# Side-chain replacements in a minibinder against PhaC

The target is the poly(3-hydroxyalkanoate) synthase subunit PhaC from Halobacteria.

Target sequence: MRNRSCEIVDTLTESLHKLSVTKERLDEVSAVKVGQTPSEVVCTEDMLELHHYEPQTDEQDDVPILVIAALINKSYILDLQPARSVIRHLLEDGHDVYLLKWNEPTRYDTGLTFGDYVNRYIANSVDEVCKRSGEESINLLGYCTGGTMAAMYAALHSEKVNALGLIASPLYLNDTGGLLELWSDETYYDPETVIDIYGNMPSELLYVIFTLMDPVDSTVGKYIRLYENLDDEEFVKNFLRMERWFSDGIDVAGKTYIRLVEDIYQDNKLFTNDFYLNGEHVDITEIDMPVLQITGEDDHLIPSKASQPFNAVIGTDNVSTIEHPTGHIGLLFSNSSHEDVWPDVAEWFHTQSSKPRQNHRGRFSTDSLHRKPAH

Starting minibinder: MKFKSKDDLREFLQEQQEEMAEEIVEKIEEIVENNDDDDEIKEKIEEVFEEESEKMFEKIQEYLKRQKQ

The predicted pose of the binder on its target:
Amino acid sequence: MRNRSCEIVDTLTESLHKLSVTKERLDEVSAVKVGQTPSEVVCTEDMLELHHYEPQTDEQDDVPILVIAALINKSYILDLQPARSVIRHLLEDGHDVYLLKWNEPTRYDTGLTFGDYVNRYIANSVDEVCKRSGEESINLLGYCTGGTMAAMYAALHSEKVNALGLIASPLYLNDTGGLLELWSDETYYDPETVIDIYGNMPSELLYVIFTLMDPVDSTVGKYIRLYENLDDEEFVKNFLRMERWFSDGIDVAGKTYIRLVEDIYQDNKLFTNDFYLNGEHVDITEIDMPVLQITGEDDHLIPSKASQPFNAVIGTDNVSTIEHPTGHIGLLFSNSSHEDVWPDVAEWFHTQSSKPRQNHRGRFSTDSLHRKPAH
Amino acid sequence: MKFKSKDDLREFLQEQQEEMAEEIVEKIEEIVENNDDDDEIKEKIEEVFEEESEKMFEKIQEYLKRQKQ
Repeated sequence: MRNRSCEIVDTLTESLHKLSVTKERLDEVSAVKVGQTPSEVVCTEDMLELHHYEPQTDEQDDVPILVIAALINKSYILDLQPARSVIRHLLEDGHDVYLLKWNEPTRYDTGLTFGDYVNRYIANSVDEVCKRSGEESINLLGYCTGGTMAAMYAALHSEKVNALGLIASPLYLNDTGGLLELWSDETYYDPETVIDIYGNMPSELLYVIFTLMDPVDSTVGKYIRLYENLDDEEFVKNFLRMERWFSDGIDVAGKTYIRLVEDIYQDNKLFTNDFYLNGEHVDITEIDMPVLQITGEDDHLIPSKASQPFNAVIGTDNVSTIEHPTGHIGLLFSNSSHEDVWPDVAEWFHTQSSKPRQNHRGRFSTDSLHRKPAH
Repeated sequence: MKFKSKDDLREFLQEQQEEMAEEIVEKIEEIVENNDDDDEIKEKIEEVFEEESEKMFEKIQEYLKRQKQ
């Protein structure tokens, strides 16, 4: 038997040749099934689809959860496969679940602003969910940049948000980690130049840039883990699902991408309470509903310290944190997250939806403790 | 202003990733042939990836500069 170094090098060599995209590899990747949970598209607007999932229990909480996807990759990471699906976990725990899905922006969408995403797309979706459910406020659960936008929405429209869940969301971006700092540094690329050429930020370029930021772990580490698990059929299928998701990126509307980089990542304006949308102050002290942070200890893309400090600067002390020993994507996908994280998240939302919400100022009323048992 | 198609970008990135992969494989093979210590081999492989990634980033920036002109 060759020593471990020779086996690692052979695996690396084979894996590097496979990194070259071939027609056969693309066919294998696209053949795996993803996003299989049944839903109905109940609203569309431009590239936005609002999905309502089929209930999986006899009864659901009255207050629904609107899940808000990230801007840069397809939303099916939240529903990658039946046994590892955040969407299915929430449904099976008795929640009424909606998903705000972002499709590919067109060449005519280059001028879309954060104001369009927050005050039009998200706002219209929240209003539709309120209308359909009969609730005056609903729960939000945002992933990555979807969480950042959910926080912006909650600041502007706090009366519409019952509880706010934030999964690995970039909220405090001041010397927090090498990947985000390096990625936003103009020395390595000029994002305005990219937008001038293409109009929108190409997903293909984003993928390559992220790979180049940590090339050893993004290539070598990934394929070593595959090699060590080749005899595990479920591991291999899940590896192929992940490969499909990484290659299946979506562009980001050009003007929104520039603001994300400049105002949020470089200038930290959301955290410092200096962020404005369409001339309106996104005042984070107006975030006065219960907040849950869900972060990964091993998240090198959005470290816990890029999310958790936000708890100290918003308008409520009703904050909770679940931190789990996984990476950015492992929060949504890993077996341990589905065993240890998502049950607690689902229960947290049950708790927030069953408590009487005090008048906007957060005061608990003892009168609500005398409710008749006729419910 | 008329924006360029992503087709040329996609072809450029694919070609550069293939060239990077071939260069890395060639350098890794040389490292294994000339070294016996696993820790040293791992360190040299990491250096190859870092060096080739920097070259790729520079090529991307040069490509984008040409596309803007």

All structures here are computed rather than measured, and every verdict on binding comes from a prediction of the interface.

## The middle of the binder's helices

Trial 1 applies p.Val25Thr + p.Glu50Arg to the starting binder, our first reference, and the ranking stays about the same. On binder helix 1, Val25 rests against target Thr13, whereas the similarly shaped but more polar threonine only grazes target Thr13 and Leu16. Position 50, on helix 2, makes no lasting contact with either charge. Neither replacement is kept.

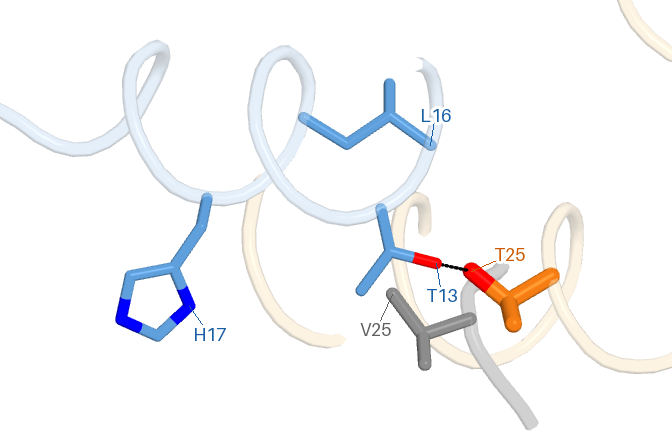
The binder's p.Val25Thr is shown with the old side chain in gray, the new one in orange, and target Thr13, Leu16 and His17 in blue. Throughout, dashed lines are the polar contacts of just the one model drawn; the description keeps to bonds found in a majority of the models.

In trial 2, p.Gln17Tyr + p.Val32Met + p.Met56Gly ranks lower. The larger helix 1 residues reach further: Tyr17 finds target Leu19, and Met32 adds target Cys6 to the existing contact with Val9. On helix 2, however, glycine gives up most of Met56's contact with target Leu212. Lost hydrophobic packing and glycine's poor helix propensity may outweigh the gains, though the replacements are not tested separately. The reference stands.

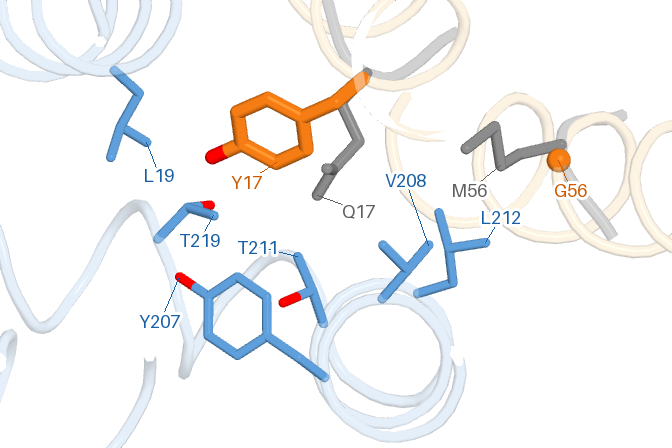
Binder replacements p.Gln17Tyr + p.Met56Gly appear with target residues including Leu19, Val208 and Leu212.

## The N-terminal loop and the start of helix 1

Trial 3, p.Lys4Trp + p.Leu9Trp + p.Gln61Ser, comes out far behind in the prediction. In the reference, the binder's loop residue Lys4 forms a backbone-to-backbone hydrogen bond with target Ile197, its Leu9 sits against target Tyr198 and Pro202, and its Gln61 hydrogen-bonds to the backbone of target Tyr188. The variant cannot be placed reliably, so there are no new contacts to read. An indole may be too bulky for position 9, but that is a guess, and the set is dropped.

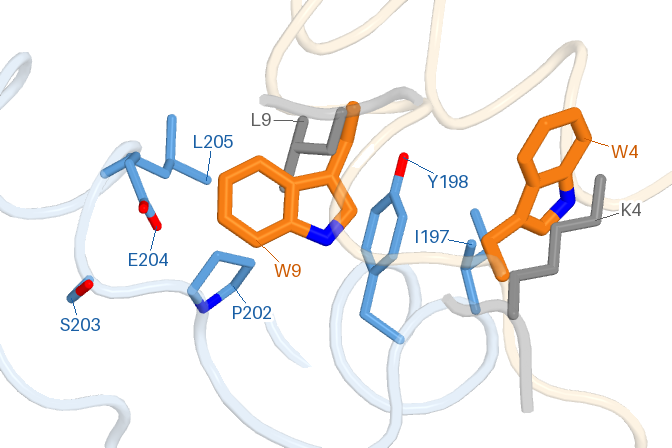
Binder replacements p.Leu9Trp + p.Lys4Trp are drawn with target residues including Ile197, Tyr198 and Pro202.

With p.Arg10Ile + p.Gln14Asn, trial 4 is predicted to bind better. Binder Arg10 forms a salt bridge with target Glu204; isoleucine surrenders it but still lies against that residue. Asn14 brushes target Ser20 and Val21, where glutamine has no lasting partner. Since binder Lys6 also pairs with target Glu204, the arginine's charge may be redundant, although either replacement could account for the gain. This design becomes the reference.

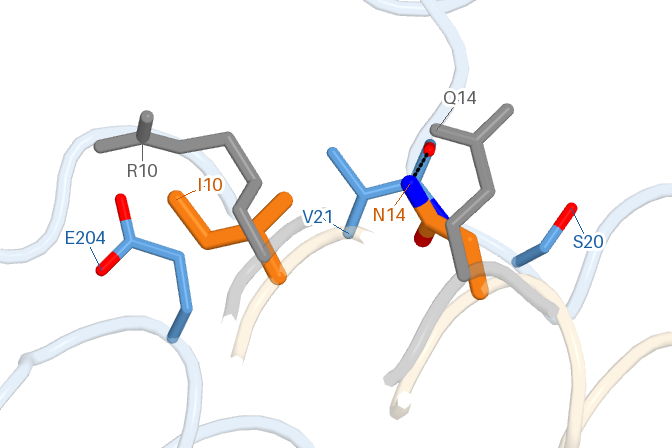
Target Ser20, Val21 and Glu204 accompany the binder's p.Arg10Ile + p.Gln14Asn.

## Along helix 2

Trial 5 brings p.Asn14Val + p.Phe49Trp + p.Lys68Leu and finishes about level with the reference. Val14, like asparagine, only skims target Ser20. Trp49 keeps phenylalanine's contacts with target Leu16 and Val216 but loses Pro215 and Val220. Leu68 stays against target Thr193 and Ile197 without lysine's salt bridge to Asp196. The contacts do not explain why these losses cost so little. Nothing is carried forward.

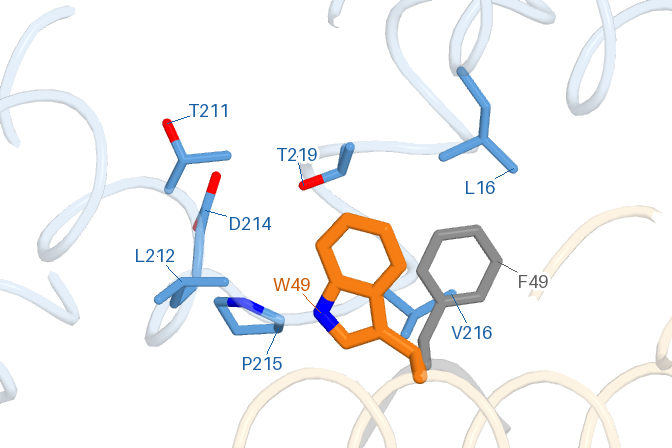
The binder's p.Phe49Trp is seen among target residues including Leu16, Pro215 and Val216.

Trial 6, p.Ile28Met + p.Glu50Arg + p.Lys68His, is favored by the calculation. On helix 1, Met28 covers target Val9 and Leu12, as isoleucine does. Arg50 now reaches target Val216, plausibly through the aliphatic part of its side chain. Near the binder's C terminus, His68 retains target Thr193 and Ile197 and trades the salt bridge with Asp196 for a hydrogen bond, which suits a site mixing nonpolar surface with a carboxylate. No single replacement earns the credit, and Arg50 was also present in the neutral first trial. All three enter the reference.

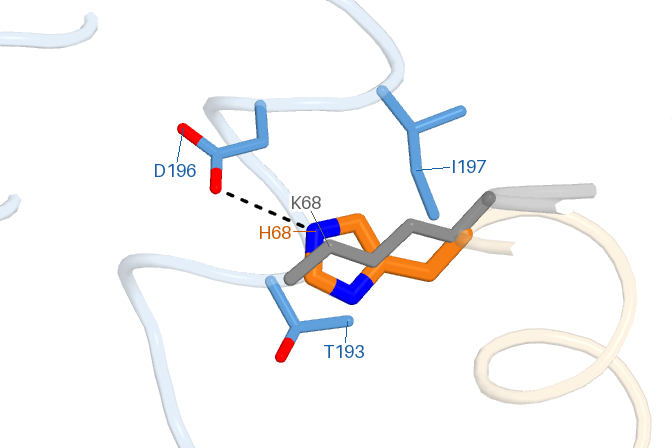
The binder's p.Lys68His is shown beside target Thr193, Asp196 and Ile197.

In trial 7, p.Glu33Lys + p.Leu64Arg ranks far lower. In the reference, binder Glu33 lies at the edge of contact with target Arg2, while binder Leu64 sits loosely among target Thr193, Val194, Ile197, Tyr198 and Leu205. The prediction finds no trustworthy arrangement for the variant. A charge in that largely hydrophobic patch is a plausible cause, and repulsion between binder Lys33 and target Arg2 could contribute. Both replacements are discarded.

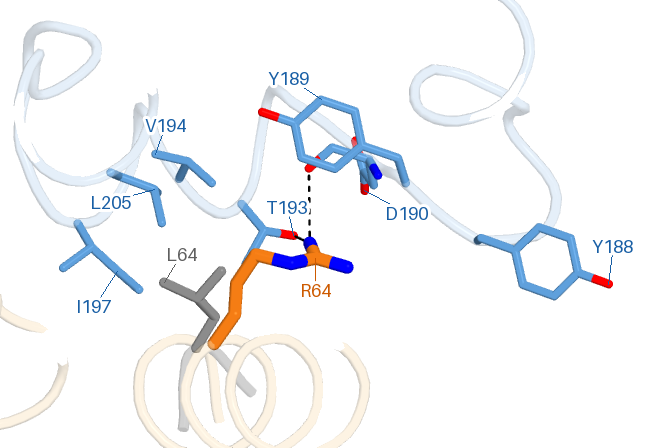
The binder's p.Leu64Arg appears with target residues including Thr193, Val194, Ile197 and Leu205.

## Around target Tyr198 and Glu204

Trial 8 tests p.Leu13Phe + p.Leu64Met, which is predicted to bind much worse. Phe13, on helix 1, keeps leucine's contacts with target Glu204, Leu205 and Val208 and adds Val21. Met64 settles more firmly than leucine against target Tyr198 and Leu205. These extra contacts do not explain the drop; perhaps the bulkier or longer side chains strain the fit around target Leu205. The reference keeps both leucines.

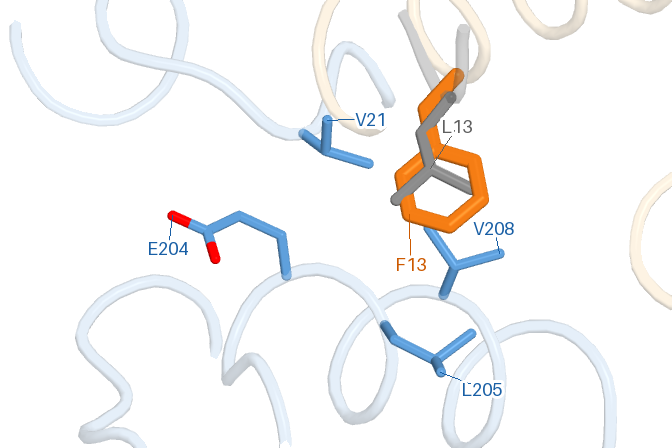
Target Val21, Glu204, Leu205 and Val208 are drawn around the binder's p.Leu13Phe.

The combination in trial 9, p.Phe3Gln + p.Lys6Glu + p.Glu18Arg, is strongly disfavored. Binder Phe3 lies across target Thr110 and the stretch from Asp196 to Gly199, and glutamine holds none of this. Glu6 loses lysine's salt bridges to target Glu204 and Asp251 and puts a negative charge near the latter. Binder Lys4 also loses its backbone bond to target Ile197, and position 18 loosens its contact with target Ser20. Release of the loop together with charge repulsion probably explains the result, and the reference is unchanged.

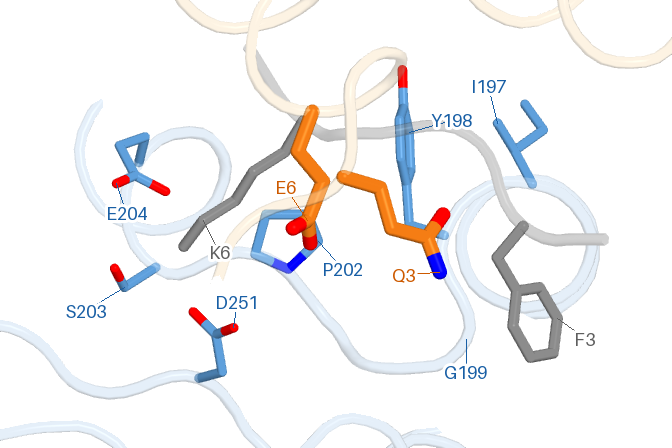
Binder replacements p.Lys6Glu + p.Phe3Gln are shown with target residues including Ile197, Tyr198, Glu204 and Asp251.

Trial 10, p.Leu9Ile + p.Ile10Met + p.Gln61Ala, comes out behind. Ile9 keeps target Tyr198 but exchanges Pro202 for Leu205, and Met10 remains against target Glu204. Ala61 cannot make glutamine's hydrogen bond to target Tyr188. Altered packing from the β-branched side chain at position 9 could be responsible, as could either of the other changes. None is retained.

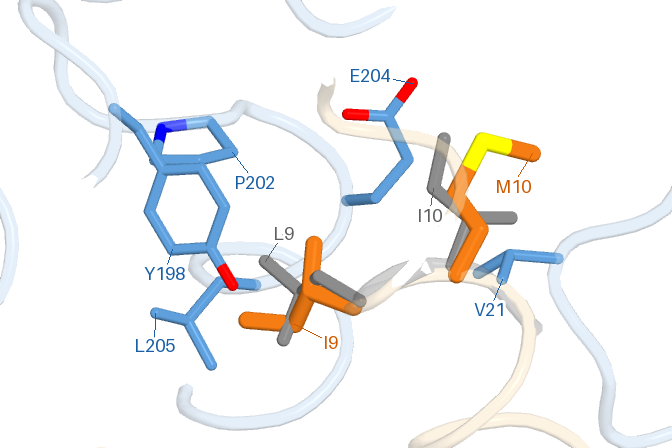
The binder's p.Leu9Ile + p.Ile10Met appear beside target Val21, Tyr198, Pro202, Glu204 and Leu205.

## The rim of helix 1 and the N-terminal loop

For trial 11, p.Gln17Met + p.Glu29Tyr leaves the ranking essentially unmoved. Met17 meets target Leu19, whereas glutamine only grazes target Val208. Tyr29, replacing a glutamate with no stable partner, lies against target Val9 and Thr13 and hydrogen-bonds to Asp10. The wider footprint brings no predicted advantage, so the reference stays.

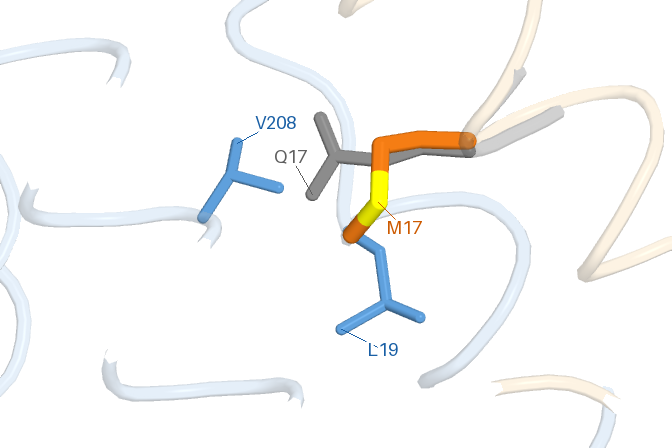
The binder's p.Gln17Met is drawn with target Leu19 and Val208.

In trial 12, p.Phe3Tyr + p.Met56Thr + p.Gln61Val is neither favored nor disfavored. Tyr3 preserves all of phenylalanine's contacts, consistent with the aromatic ring being what matters. Thr56 still rests on target Leu212, which glycine scarcely reaches. Val61 loses the hydrogen bond to target Tyr188, suggesting that this bond is dispensable and shifting suspicion in trials 3 and 10 toward position 9. These replacements are not adopted.

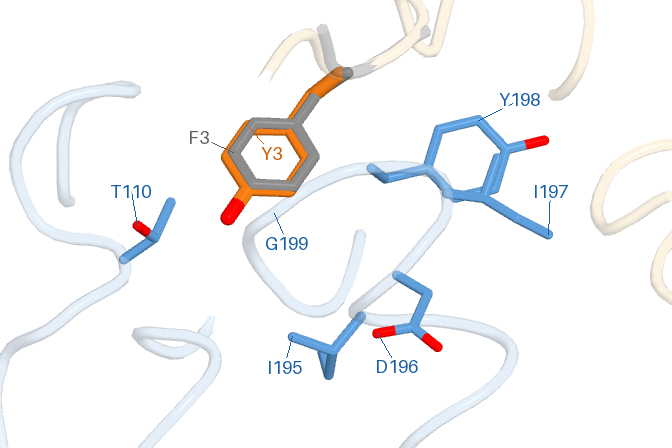
The binder's p.Phe3Tyr is shown with target Thr110 and Ile195 through Gly199.

Trial 13 makes p.Ser5Pro + p.Val25Thr and roughly ties with the reference. Proline in the binder's loop brushes target Tyr198 just as serine does, and Thr25 this time keeps valine's contact with target Thr13. Both replacements appear tolerated, and neither is kept.

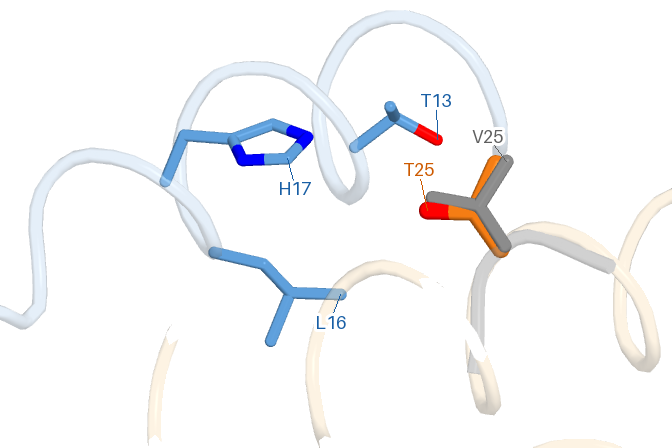
Target Thr13, Leu16 and His17 are shown next to the binder's p.Val25Thr.

## The whole interface

The best design is that of trial 6, carrying p.Arg10Ile + p.Gln14Asn + p.Ile28Met + p.Glu50Arg + p.Lys68His. It ranks higher than the start, and its interface is predicted with confidence.

Final minibinder: MKFKSKDDLIEFLNEQQEEMAEEIVEKMEEIVENNDDDDEIKEKIEEVFREESEKMFEKIQEYLKRQHQ

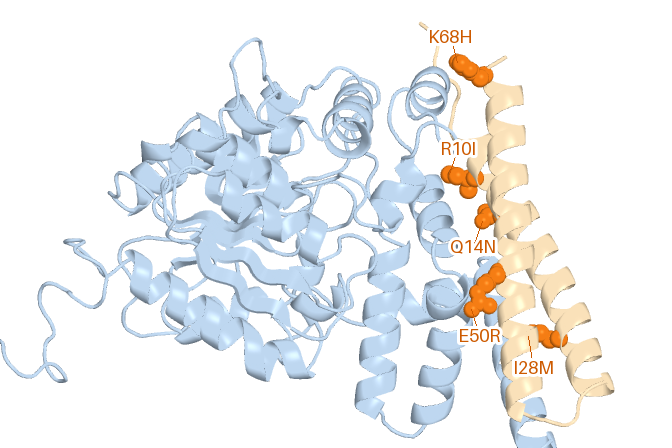
The final complex is shown with the target in pale blue, the binder in pale orange, and the side chains that differ from the start as orange spheres.

Because replacements always come in groups, preferences at single positions are inferences. The predictions favor a binder anchored near its N terminus, with an aromatic ring at position 3 against target Asp196 to Gly199, a backbone hydrogen bond from position 4 to target Ile197, and a positive residue at 6 facing target Glu204 and Asp251. They also favor leucine at binder positions 9, 13 and 64, around target Tyr198 and Leu205, and the pairing of binder Ile10 with Asn14.

Further along, the favored design presents hydrophobic side chains at 28 to target Val9 and Leu12, at 49 to target Leu16, and at 56 and 57 to target Leu212. Its Arg50 lies against target Val216, and its His68 offers a hydrogen bond to target Asp196. Threonine appears acceptable at binder positions 25 and 56. The calculation disfavors designs that put glutamine at 3 and an acid at 6, reshape or charge the three leucine sites, or place glycine at 56, and added contacts alone do not reliably raise the ranking.